# Tuning a nanobody against a GUN4-like protein

The starting design is a 117-residue nanobody that rests its CDR loops and part of its framework against a helix and neighboring loops of its target, a GUN4-like domain-containing protein from Moorena. All structures and outcomes here are model predictions, not experimental results.

Target: MCLVFLESCFLVGWKPKPVLAQKTVKVQPDTEAVNLNLLQPDNLPTDGSVITADTISQTKLTTPSFWWADEQFGGKLLDNWLAYPSKGRVDLVVNRQLWSLLNYLGRYAFINKMGNVARDYDYNTRVFNQRGKPLGAYTCDGNSMCQVEVCIPGQVPLAGKVSTFCQLSQN

Starting design: QVQLQESGGGLVQAGGSLRLSCAASGSSVSDYFIGWYRQAPGKQRELVAVILDGLTDYADSVKGRFTISRDNAKNTVYLQMDSLRPEDTAVYYCNAVPILNLLPDYWGQGTQVTVSS

Structure prediction before any mutation:
């Protein structure tokens, strides 16, 4: 009988990093534009490359699902999502008018709470409105460092701190 | 509808400490996400600390020096501010956002913190 779990836990401590700390690049969201065309009925993916709220599974509940989380702490803010399993990323689409009413704390809280739900599925999170404007992101470097970004309308970040994600829809 | 009252501001020398309080009435703080903002003269109001169902986070400028906490029995949220610097001088505001709908948000009147060099 193998009791590997108990003994392996004692012997398989994760190794400490080298004495020189590895440079940690601040984790940045993906910078590709949101592809809202995939949410149109005729464009709904069926091959599992993109999962939305409208994706149907023949054998089990489709994951990820964000309706339960939205009901718990976002009201009717969430319209849909685009999850990309091969990228480990979900793009959430929220109601533009409701988002405009939120203050910074509300926007931060939504992104943080929904981002944490997405991490349970091993996804990083980007947030957009229905017009494809970037609103924020929850991006993790594995499980150890996560960063919430809230895009501030009309502000240009300083050089050296420029977030290209918040500038995506500025073409 | 919640009403918020800040207290604990004042004048302190650099390197000193202050503890701000945000006392809530009319509703329980546990029904809200709570944040502390600050606004220095001529600057935009900025969020410096948040508490979300026991999760806390901080602006980079205050991380390691400020601690947000909640006492549900007293219906109060605190901001412990240590190692204060002159650039922490601002009016500090408590803000509450309902968990369920994120709207409307509620503000206190603010409390002045002045850090002298």
């Amino acid at each position: 009988m193998c009791l590997v779990f108990l003994e392996s836990c004692f012997l398989v401590g994760w190794k400490p990093k080298p004495v020189l700390a590895q440079k940690t690049v601040k984790v940045q969201p993906d910078t590709e534009a949101v592809n809202l065309n995939l949410l149109q009925p005729d464009n709904l993916p069926t091959d599992g490359s993109v999962i939305t709220a409208d994706t149907i599974s023949q054998t089990k509940l489709t994951t990820p699902s964000f309706w339960w989380a939205d009901e718990q702490f976002g009201g009717k803010l969430l319209d849909n999502w685009l999850a990309y399993p091969s990228k480990g990323r979900v793009d959430l689409v929220v109601n533009r008018q409701l988002w405009s009413l939120l203050n910074y704390l509300g926007r931060y809280a939504f992104i943080n709470k929904m981002g944490n739900v997405a991490r349970d599925y091993d996804y990083n999170t980007r947030v957009f409105n229905q017009r494809g404007k970037p609103l924020g992101a929850y991006t993790c470097d594995g499980n150890s460092m996560c960063q919430v970004e809230v895009c501030i309308p009309g502000q240009v970040p300083l050089a050296g701190k420029v977030s290209t994600f918040c500038q995506l829809s500025q073409n | 509808q919640v009403q918020l009252q800040e207290s604990g501001g004042g004048l302190v020398q650099a390197g000193g400490s202050l503890r701000l309080s945000c006392a809530a009435s009319g509703s329980s703080v546990s029904d809200y996400f709570i944040g502390w903002y600050r606004q220095a003269p001529g600057k935009q109001r900025e969020l410096v600390a948040v508490i979300l169902d026991g999760l806390t986070d901080y602006a980079d400028s205050v991380k390691g020096r400020f601690t947000i906490s909640r006492d549900n029995a007293k219906n109060t949220v605190y901001l412990q501010m240590d190692s204060l610097r002159p650039e922490d001088t601002a009016v500090y505001y408590c803000n509450a956002v309902p968990i369920l709908n994120l709207l409307p948000d509620y503000w206190g009147q603010g409390t002045q913190v002045t850090v002298s060099s």

Numbering is sequential along each chain, not by an antibody scheme. Binder Phe33, Val50, Leu52 and Val97 cover the target helix around Leu105, Tyr108 and Ala109. In CDR3, binder Leu102 and Leu103 meet a hydrophobic patch, while binder Tyr37, Asn95 and Asp105 hydrogen-bond to target Asn103. Every mutation is in the binder.

## Trial 1: L102D

Does L102D enhance predicted affinity over the starting design?

Result: No, predicted affinity is greatly diminished. Binder Leu102 lies against target Leu102 and Phe110, and with aspartate the nanobody has no reliable placement. Burying a charge among these nonpolar side chains is probably costly.

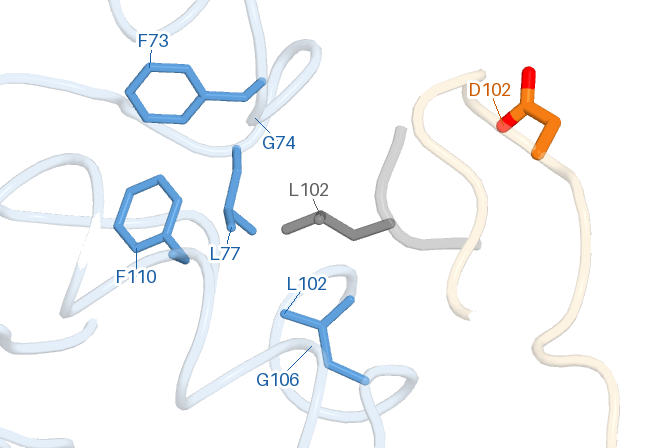
L102D overlaid on the earlier pose near target Leu102 and Phe110, with the old side chain gray, the new one orange and target residues blue. Throughout, dashed lines are the polar contacts of just the one model drawn; the description keeps to bonds found in a majority of the models.

## Trial 2: L52I/L103K

Does L52I/L103K reduce the binder's predicted affinity?

Result: Yes, sharply. Binder Leu52 in CDR2 touches target Tyr108, Ala109 and Asn112, and binder Leu103 touches target Leu101 and Leu102. The variant cannot be docked with confidence. Lysine's charge beside two leucines is a plausible cause, but isoleucine's different branching may contribute.

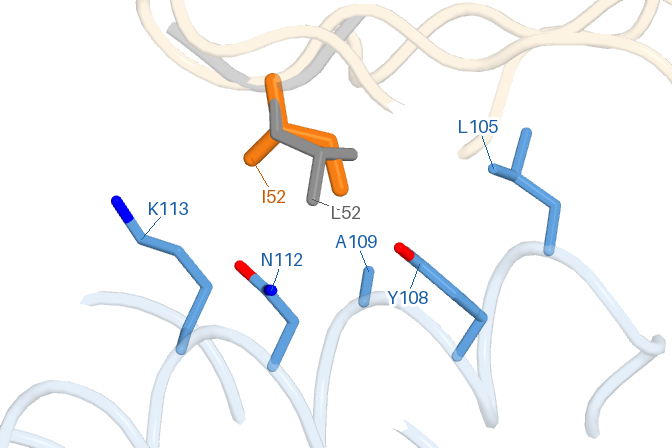
L52I overlaid on the earlier pose beside target Tyr108, Ala109 and Asn112.

## Trial 3: L102T

Is L102T expected to outperform the starting design at binding?

Result: No, it is expected to underperform badly. No dependable pose remains. Threonine is uncharged but shorter and more polar than leucine, so it probably covers target Leu102 and Phe110 poorly.

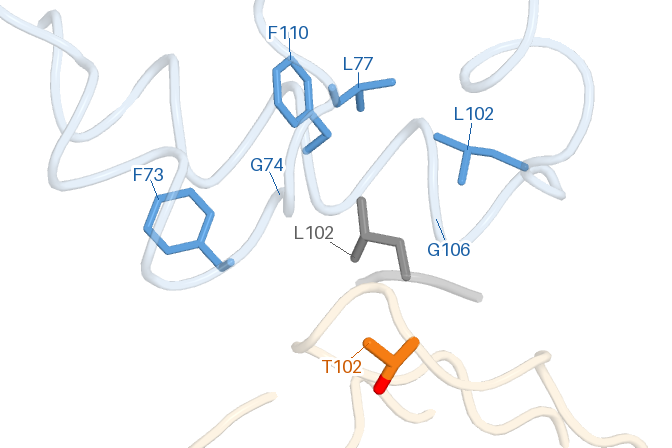
L102T overlaid on the earlier pose near target Phe73, Leu102 and Phe110.

## Trial 4: V50G

Is there any predicted binding benefit from V50G?

Result: None; it is a large predicted liability. Binder Val50 in CDR2 sits against target Leu105 and Tyr108. Glycine leaves the pose uncertain, perhaps because it opens a cavity and loosens the binder's backbone.

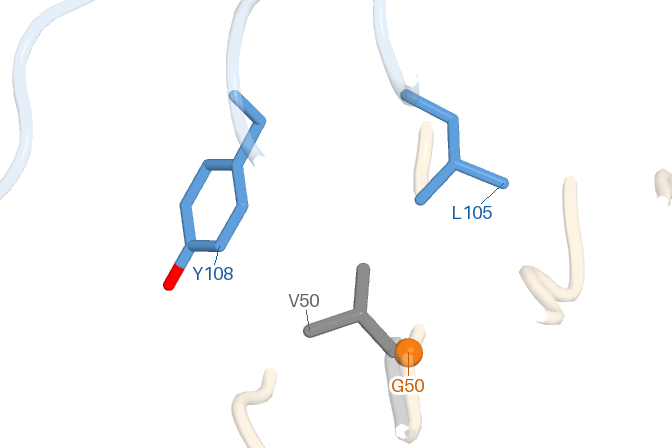
V50G overlaid on the earlier pose beside target Leu105 and Tyr108.

## Trial 5: L103G

Is L103G predicted to bind more tightly than the starting design?

Result: No, far less tightly. Glycine removes the side chain that meets target Leu101 and Leu102, and no convincing complex forms in the model. This suggests that the position needs nonpolar bulk, a less flexible backbone, or both.

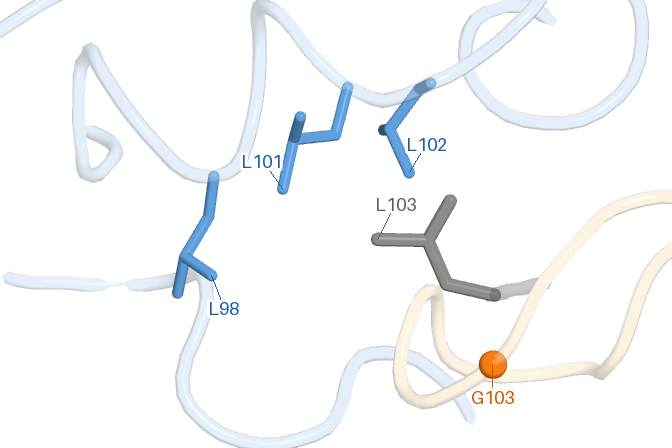
L103G overlaid on the earlier pose near target Leu98, Leu101 and Leu102.

## Trial 6: L102I/D105R

How does L102I/D105R compare with the starting design in computed affinity?

Result: It falls far short, with no trustworthy pose. Isoleucine reshapes the contact with target Leu102 and Phe110, while long, positive arginine replaces a short hydrogen-bond partner of target Asn103. Either could be responsible.

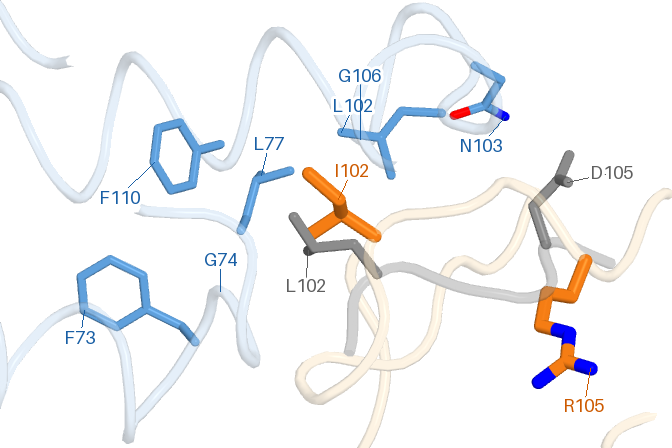
L102I/D105R overlaid on the earlier pose near target Leu102, Asn103 and Phe110.

## Trial 7: I34R/L52I

Does I34R/L52I show enhanced affinity in the model?

Result: No, modelled affinity is much diminished, and the placement is unresolved. Binder Ile34 in CDR1 only grazes target Leu105. This position usually faces the nanobody's core, where arginine could disturb the fold. L52I also alters a contact with the target helix, and its effect again cannot be separated.

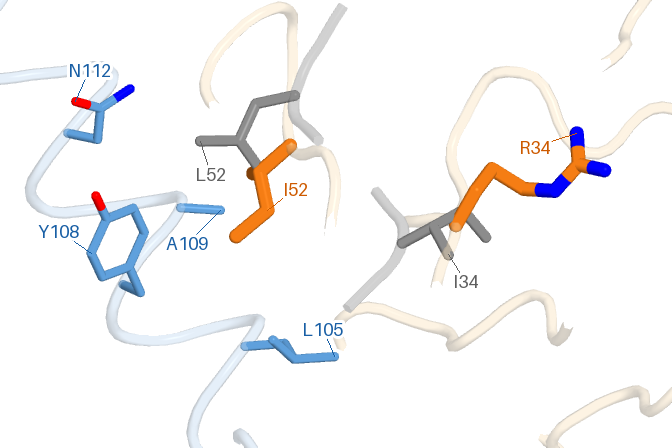
I34R/L52I with target Leu105, Tyr108, Ala109 and Asn112.

## Trial 8: N95V

Does N95V reduce predicted affinity for the target?

Result: Yes, severely. Binder Asn95, at the base of CDR3, hydrogen-bonds to target Asn103. Valine's side chain cannot make that bond, which may be why the variant finds no clear pose.

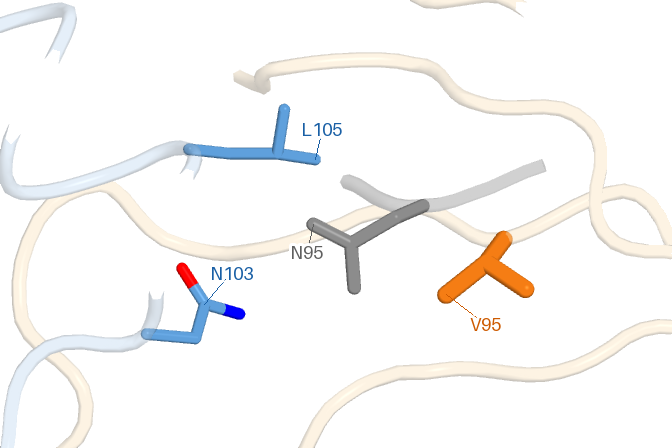
N95V with target Asn103 and Leu105.

## Trial 9: L102A

Does L102A outperform the starting design in modelled binding?

Result: No, it underperforms by a wide margin and lacks a reliable pose. Alanine is nonpolar but probably too short to span target Leu102 and Phe110. Like aspartate and threonine, it gives up leucine's hydrophobic bulk. The starting design remains the best design so far.

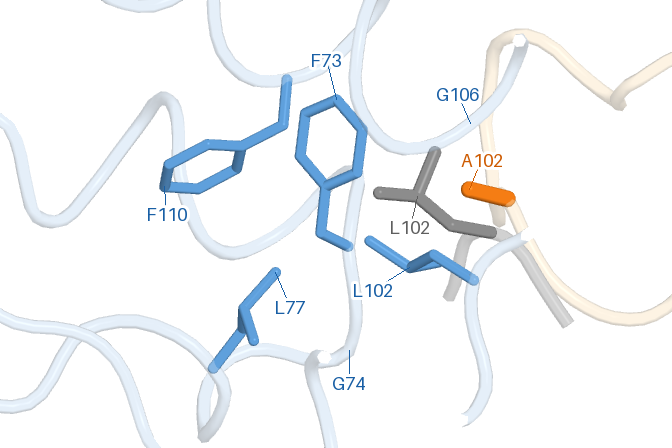
L102A with target Phe73, Leu102 and Phe110.

## Trial 10: L103F

Does L103F bring any binding benefit?

Result: Yes, a predicted benefit, and the mutation is carried forward. Leucine touches target Leu101 and Leu102, whereas phenylalanine concentrates on Leu101. Elsewhere, binder Leu47 and Asp57 gain contact with target Leu158, while binder Tyr37 loses its packing against target Tyr104 and Leu105. The broad ring may suit this greasy surface and slightly reseat the nanobody, though the contacts show no single cause.

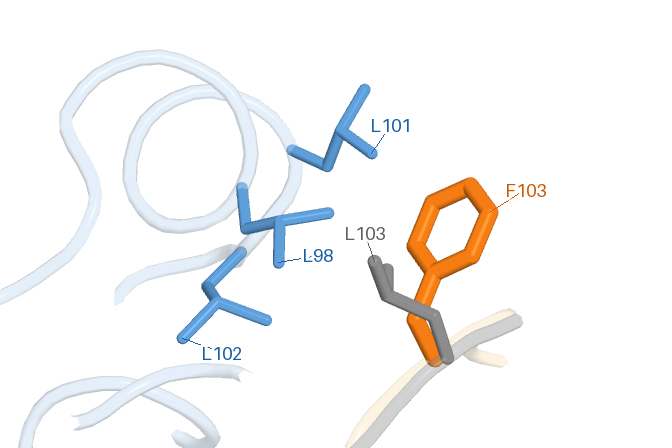
L103F with target Leu98, Leu101 and Leu102.

## Trial 11: F103A/D105Q

Is F103A/D105Q expected to bind more tightly than the best design so far?

Result: No, much less tightly, and its pose is uncertain. Alanine removes the ring from target Leu101, and glutamine lengthens the partner of target Asn103. Lost bulk would fit the L103G outcome, but neither mutation is tested alone.

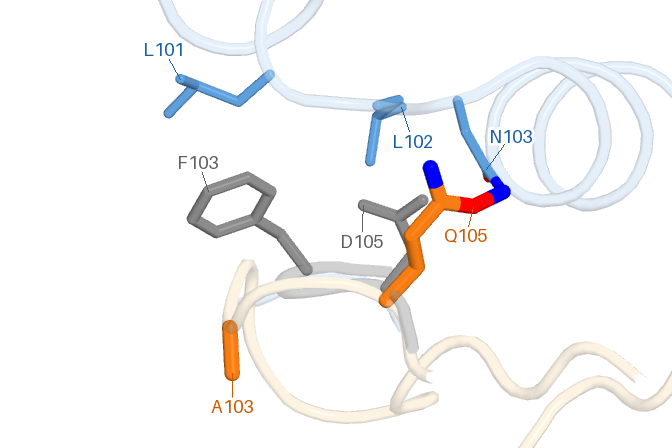
F103A/D105Q with target Leu101, Leu102 and Asn103.

## Trial 12: L55R/I99K

How does L55R/I99K compare with the best design so far in predicted affinity?

Result: It comes out ahead, and both mutations are kept. Binder Leu55 in CDR2 only brushes target Tyr108 and Asn112. Arginine, long and rich in hydrogen-bond donors, lies along that tyrosine and bonds to both residues and to the backbone of target Cys146. Binder position 99 in CDR3 skims target Gln72 and Phe73 both before and after. The contacts point toward Arg55, but a contribution from Lys99 cannot be excluded.

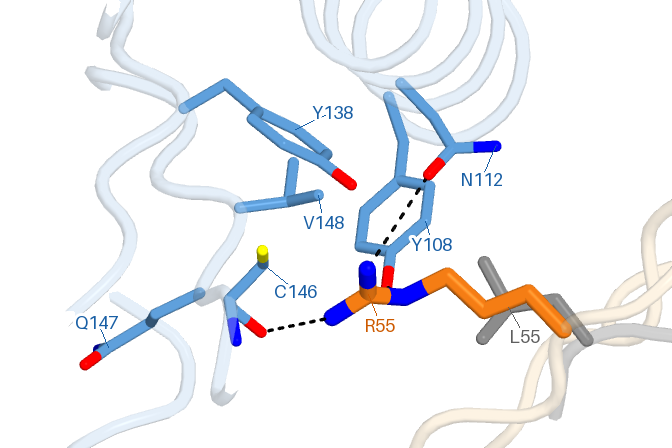
L55R with target Tyr108, Asn112, Cys146 and Val148.

## Trial 13: N101Q

Does N101Q reduce the binder's computed affinity?

Result: No, it raises it, and the mutation is retained. Binder Asn101 in CDR3 hardly reaches target Gln72, Phe73 and Gly74, whereas glutamine, one carbon longer, rests against target Glu71. The backbone of binder Lys99 gains a hydrogen bond to target Trp68, and binder Tyr37 and Val50 pick up target Tyr104 and Leu158, respectively. In exchange, target Asn112 loses its contact with binder Leu52 and its bond to Arg55, and binder Leu102 parts from target Phe73. The extra reach may seat CDR3 better overall.

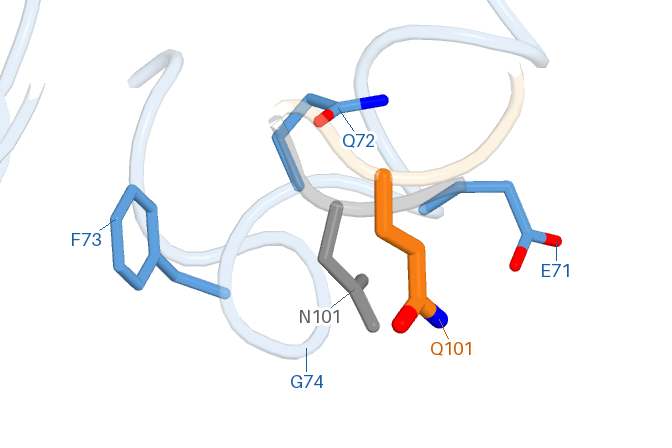
N101Q with target Glu71, Gln72, Phe73 and Gly74.

## Trial 14: D105N

Does D105N outperform the best design so far in predicted binding?

Result: No, they perform about alike, so binder Asp105 stays. Asparagine keeps the hydrogen bond to target Asn103, though not the close packing. The negative charge therefore seems dispensable.

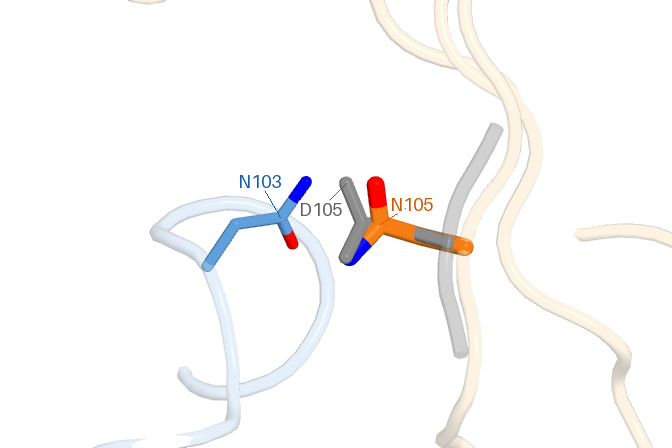
D105N with target Asn103.

## Trial 15: D31L/F103G

Is any binding benefit predicted from D31L/F103G?

Result: None; the pair is a major predicted liability and is not kept. Binder position 31 in CDR1 makes no lasting target contact as either residue. Binder Phe103 now lies against target Phe73 and Leu101, and glycine loses both. The hydrogen bonds to target Cys146 and Trp68 also go, as does binder Tyr37's contact with target Tyr104. Binder Phe33 gains target Phe73 and Leu105, and binder Leu52 regains target Asn112, apparently without compensating. Given L103G, the missing ring is the likelier cause.

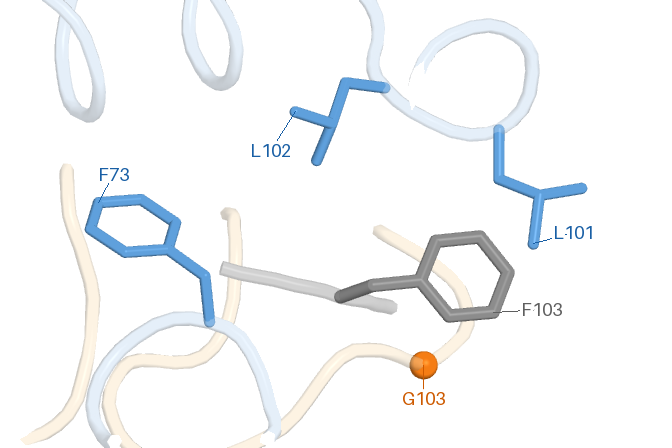
F103G with target Phe73, Leu101 and Leu102.

## The final design

The best design overall carries L55R/I99K/N101Q/L103F. It has a confidently modelled interface and is predicted to bind far better than the starting design.

Final design: QVQLQESGGGLVQAGGSLRLSCAASGSSVSDYFIGWYRQAPGKQRELVAVILDGRTDYADSVKGRFTISRDNAKNTVYLQMDSLRPEDTAVYYCNAVPKLQLFPDYWGQGTQVTVSS

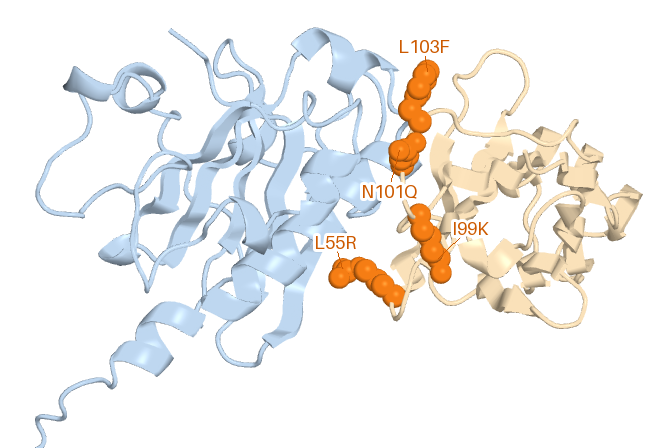
The whole final complex, with the target pale blue, the binder pale orange and the side chains changed by L55R/I99K/N101Q/L103F as orange spheres.

## What this target wants

The predictions favor large hydrophobic side chains in CDR3: leucine at binder position 102, against target Leu102 and Phe110, and phenylalanine at 103, against target Phe73 and Leu101. They also favor keeping binder Val50 over target Leu105 and Tyr108.

Target Asn103 is best served by short polar partners, with asparagine at binder position 95 and aspartate or asparagine at 105. At the edges, the predictions favor longer polar side chains: binder Gln101 toward target Glu71, and binder Arg55, tested only alongside Lys99, toward target Tyr108 and Cys146.

The changes to avoid, by these predictions, are small or polar residues at binder position 102, glycine at 50 or 103, and a nonpolar replacement such as valine at 95.